The starting design is a 64-residue minibinder against the Phage-Barnase-EndoU-ColicinE5/D-RelE like nuclease 4 domain-containing protein from Leuconostoc.

Target sequence: MLDSTVPFQISDIRNAYSFIKSLDGRKLVYIYLKNNKLCSLVFYITVYNLLHLTGLSYYNKFDKPGRFIKDLERKRINIDQLGEKPDGSTRLKLVVLPLLEYIVYPGVKVSDNRIVLDGHSFSSSLYVRKSLNIRSAIMLGEDCTNMSQRYLFPESLYNYKSIGSETRKKIGNTCKVLGLFSPSEKDSKLKFMSVYFISEHQGFTSDDILNFMSQVNKKLQ

Starting binder: MRVTFEIIYRNNSGSINAFEFDILATSENFERVGELKERLNDDKATDEEKEAVIEELRELSRRR

The binder's first strand pairs with a target strand, its T4 and E6 forming backbone hydrogen bonds with target V195. Its second strand lies against target S18 and F19, and its first helix reaches target I198 and Y105. All structures and binding effects here are computed predictions, so experiments might show something different.

Each round makes one substitution in the parent sequence, the best binder so far.

What happens with E31K, which reverses a charge on the binder's first helix where the glutamate has no steady target contact?

The variant is predicted to bind better and becomes the parent sequence. K31 finds no steady partner either, so contacts do not explain the gain, though longer-range electrostatics might.

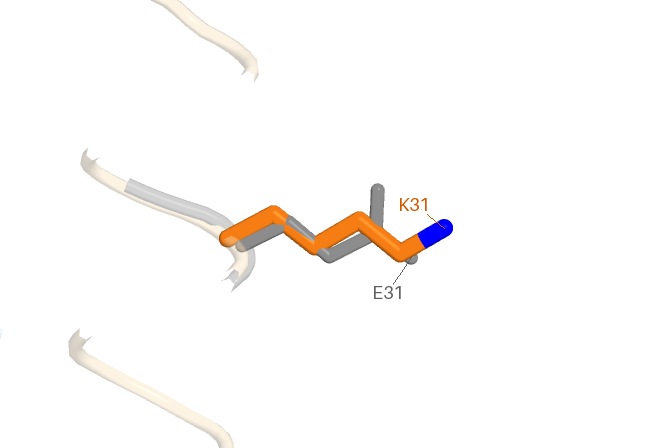
E31K is shown with the old side chain gray and the new one orange; target residues, blue in other close-ups, are too distant to appear. Each close-up shows one of several predicted models, with close polar atoms joined by dashes; the text counts only contacts that most of the models share.

How does M1Y fare, replacing the terminal methionine that rests on target L210?

It is predicted to bind worse. The tyrosine still meets L210, but binder F5 loses contact with target Y196, suggesting that the ring disturbs the adjoining strand.

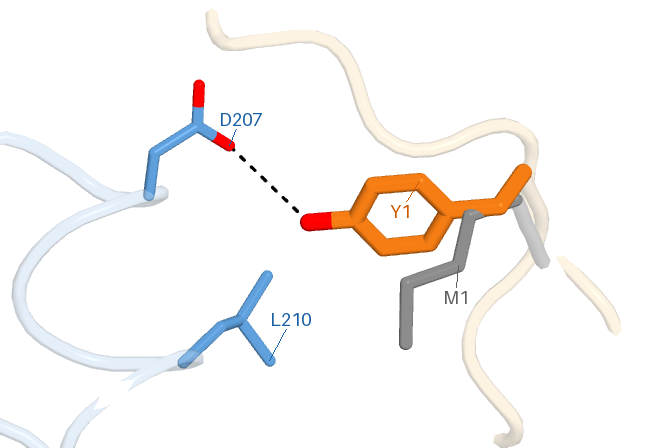
M1Y is shown with target D207 and L210.

Binder R10, on the first strand, hydrogen-bonds to target N15 and S18 and forms a salt bridge with E101. What does R10L do?

The substitution is predicted to be severely damaging, and the binder can no longer be placed with confidence. Leucine has neither the charge nor the side-chain hydrogen-bond donors that this polar site probably requires.

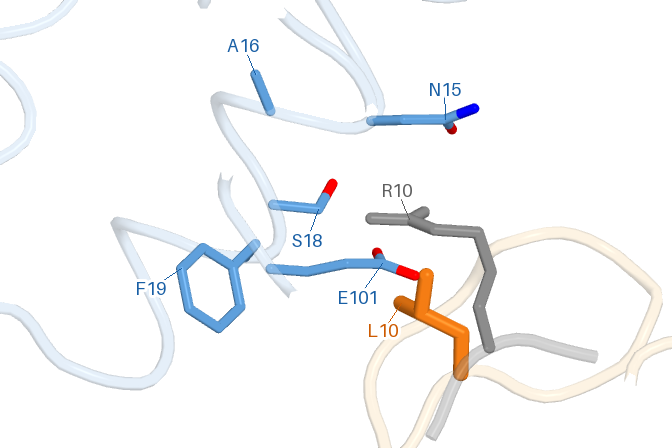
R10L is shown with target N15, S18, F19 and E101.

What about N41D, where the asparagine on the first helix lies against target Y102 and Y105?

Predicted binding is worse. D41 touches only Y105. Binder I8 gains contact with target Y196 but loses its hydrogen bond to Y105, while binder K37 lets go of target V104 and Y105. A negative charge may sit poorly beside these aromatic rings.

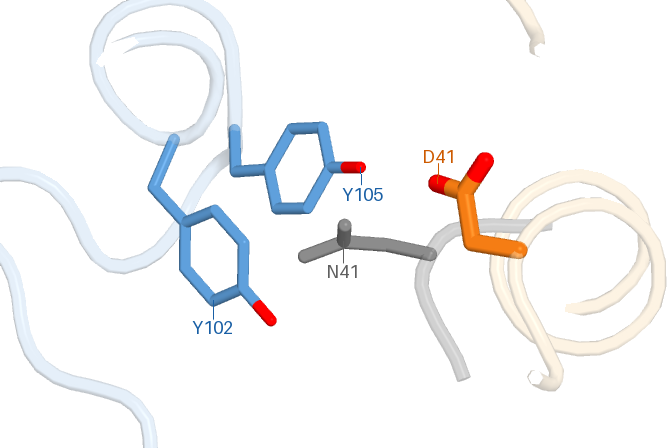
N41D is shown with target Y102 and Y105.

Binder A25, in a loop, only grazes target D207 and L210. What comes of A25H?

This variant is predicted to bind worse, although the histidine contacts both residues and hydrogen-bonds to D207. Binder F5 loses target Y196, so fitting the larger side chain may cost more than it returns.

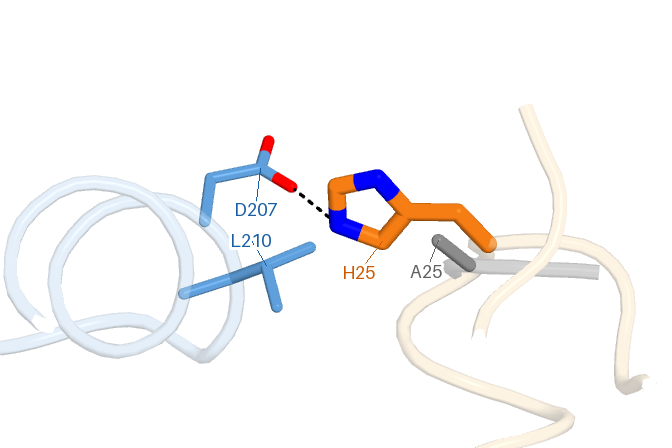
A25H is shown with target D207 and L210.

What is the effect of F5K, at the first-strand phenylalanine that covers target V195, Y196 and F197?

Binding is predicted to be far worse, and no reliable arrangement of the complex emerges. The likely cause is the cost of burying a charge against a hydrophobic surface.

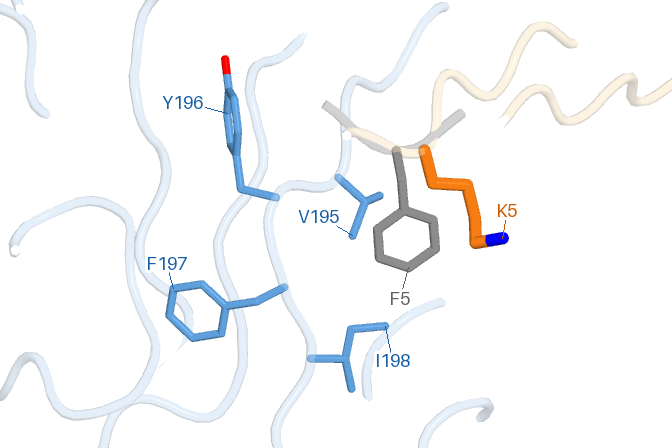
F5K is shown with target V195, Y196, F197 and I198.

Binder G14, on the second strand, just brushes target N15. How does G14I turn out?

It is predicted to be highly damaging, leaving the binder's position uncertain. The faint original contact explains little; perhaps the backbone needs a shape that glycine adopts more easily than isoleucine.

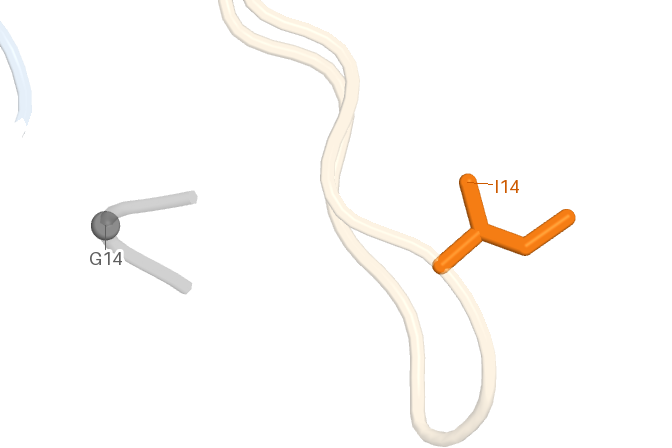
The G14I variant is laid onto the earlier design's pose, with no target residue near enough to draw.

And I16W, where the second-strand isoleucine sits against target S18 and F19?

The tryptophan variant is predicted to bind far worse and has no trustworthy placement on the target. Its double ring is probably too bulky for the space beside this target helix.

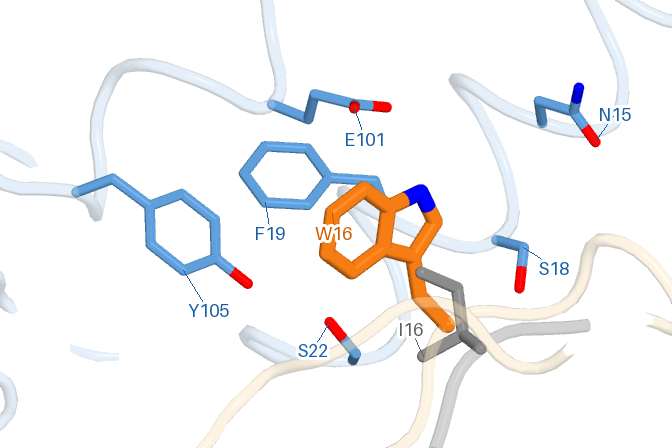
I16W is shown with target residues including S18, F19, S22 and Y105.

On the first helix, binder K37 hydrogen-bonds to the backbone of target V104 and touches Y105, P106, Y196 and F197. What follows from K37Q?

The substitution is predicted to be advantageous and joins E31K in the parent sequence. Q37 trades those contacts for a hydrogen bond to the backbone of target Y196, which now touches binder I8 instead of F5. A neutral side chain may be easier to bury here than lysine, even though it contacts less.

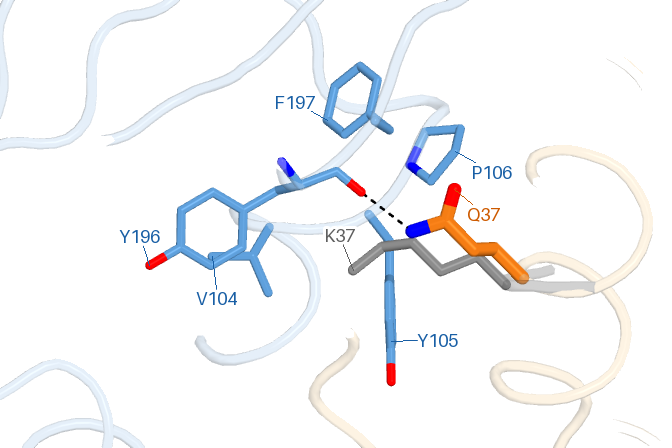
K37Q is shown with target V104, Y105, P106, Y196 and F197.

What happens with R10K, which keeps the positive charge of the arginine linking target N15, S18 and E101?

Far worse binding is predicted. K10 lies against E101 and keeps the salt bridge, but the hydrogen bonds to N15 and S18 disappear. Together with R10L, this suggests that the site needs arginine's branched array of donors as well as its charge.

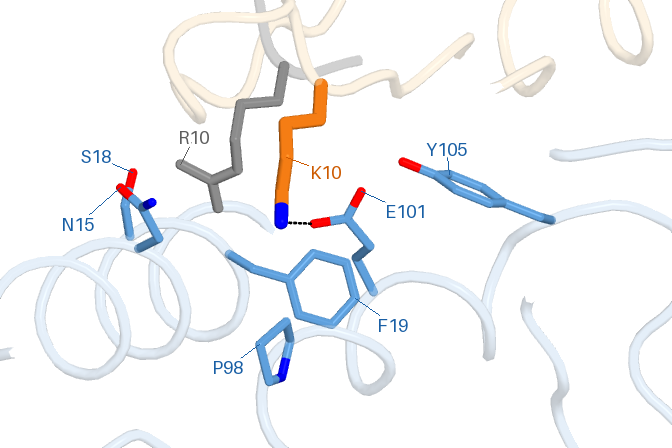
R10K is shown with target residues including N15, S18 and E101.

How does Q37V compare, given the glutamine's hydrogen bond to the backbone of target Y196?

It is predicted to be tolerated, with no clear change, so the parent sequence keeps Q37. Valine touches target Y105, while binder F5 and E38 pick up target Y196 and P106, respectively. Packing may compensate for the lost bond, consistent with a site that accepts different neutral residues.

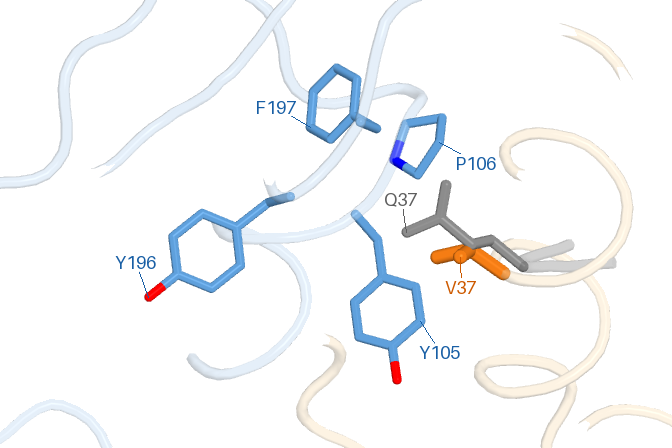
Q37V is shown with target Y105, P106, Y196 and F197.

Binder N41 now touches only target Y105. What does N41K do?

This round's variant is predicted to bind better, making the parent sequence E31K/K37Q/N41K. K41 lies along target Y102 and Y105 and hydrogen-bonds to the backbone of P106. Binder F5 regains target Y196, and binder Q37 meets target Y105. Lysine plausibly lays its long carbon chain on the rings while its amine reaches a carbonyl, a combination aspartate cannot offer.

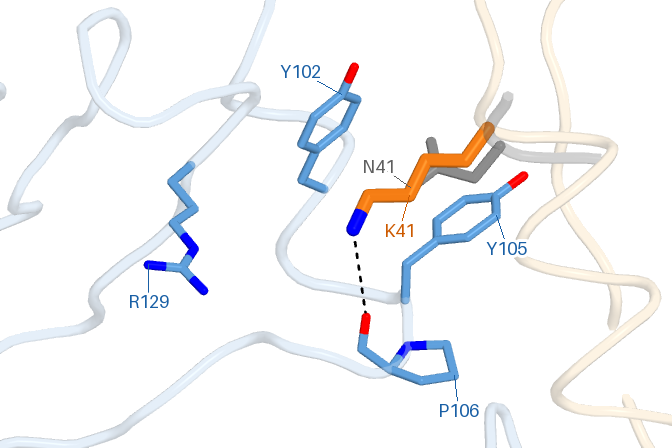
N41K is shown with target Y102, Y105, P106 and R129.

What about F5I, which puts a branched hydrocarbon in place of the ring on target V195, Y196 and F197?

Predicted binding is about the same, and F5 stays. I5 reaches only V195, binder V3 loses that residue, and binder I8 gains target F19. The aromatic ring therefore appears dispensable.

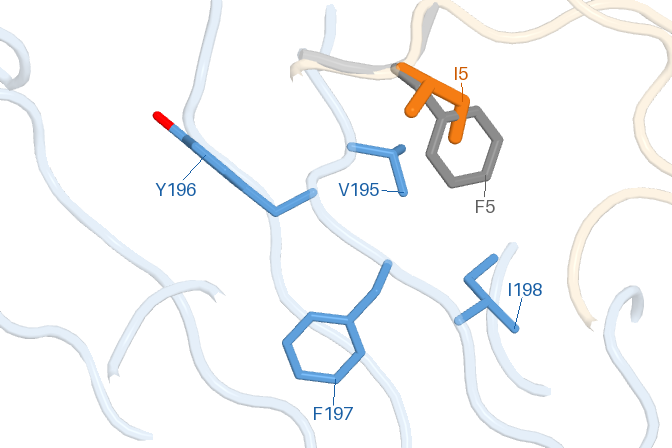
F5I is shown with target V195, Y196, F197 and I198.

Binder E38, on the first helix, makes only glancing contact with target P106. How does E38A fare?

The substitution is predicted to be tolerated without benefit and is not carried forward. Alanine has no lasting target contact, suggesting that this position contributes little.

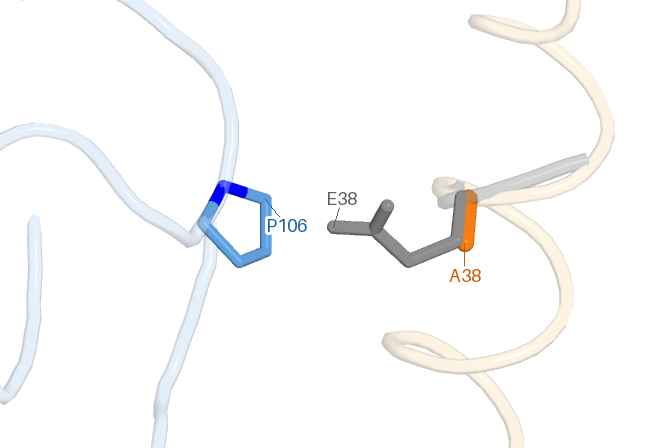
E38A is shown with target P106.

What results from F5T, which puts a small polar residue where phenylalanine meets target V195, Y196 and F197?

Binding is predicted to be essentially unchanged, and the parent sequence keeps F5. Threonine only skims V195 and Y196, while binder I8 again gains target F19. Both threonine and isoleucine suit strands, so the F5K result probably reflects lysine's charge or length more than the missing ring.

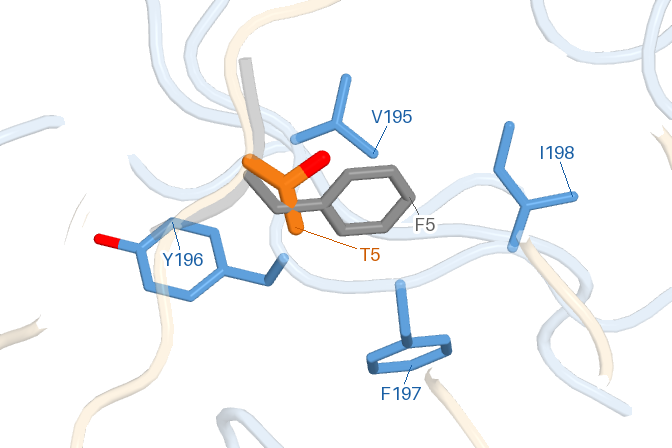
F5T is shown with target V195, Y196, F197 and I198.

Which design comes out best overall?

It is E31K/K37Q/N41K, which has a confidently modelled interface and is predicted to bind far better than the starting design.

Final binder: MRVTFEIIYRNNSGSINAFEFDILATSENFKRVGELQERLKDDKATDEEKEAVIEELRELSRRR

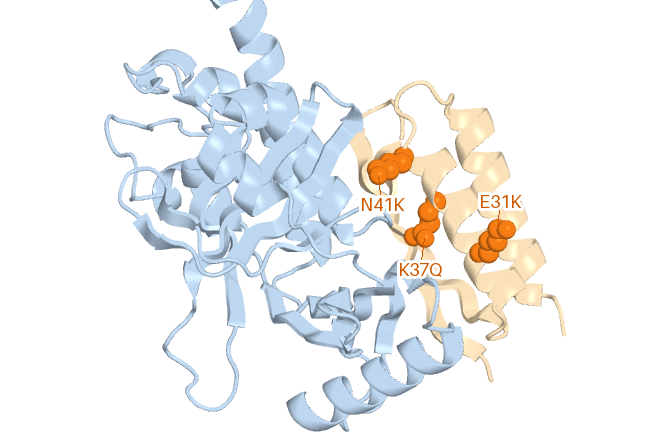
The whole final complex is shown with the target pale blue, the binder pale orange and the side chains of E31K/K37Q/N41K as orange spheres.

What does this target want from a binder?

The predictions favor a strand paired with target V195, supported by arginine at binder position 10 to engage target N15, S18 and E101. They also favor keeping glycine at binder position 14 and a moderately sized hydrophobic residue, isoleucine, at 16 against target S18 and F19.

On the binder's helix, they favor neutral glutamine or valine at 37 and lysine at 41 across target Y102, Y105 and P106. Lysine at binder position 31 helps for unclear reasons. Binder position 5 accepts phenylalanine, isoleucine or threonine, and 38 accepts alanine.

The predictions argue most strongly against leucine or lysine at binder position 10, lysine at 5, isoleucine at 14 and tryptophan at 16. Aspartate at 41, tyrosine at 1 and histidine at 25 are also disfavored, the last despite its added contacts.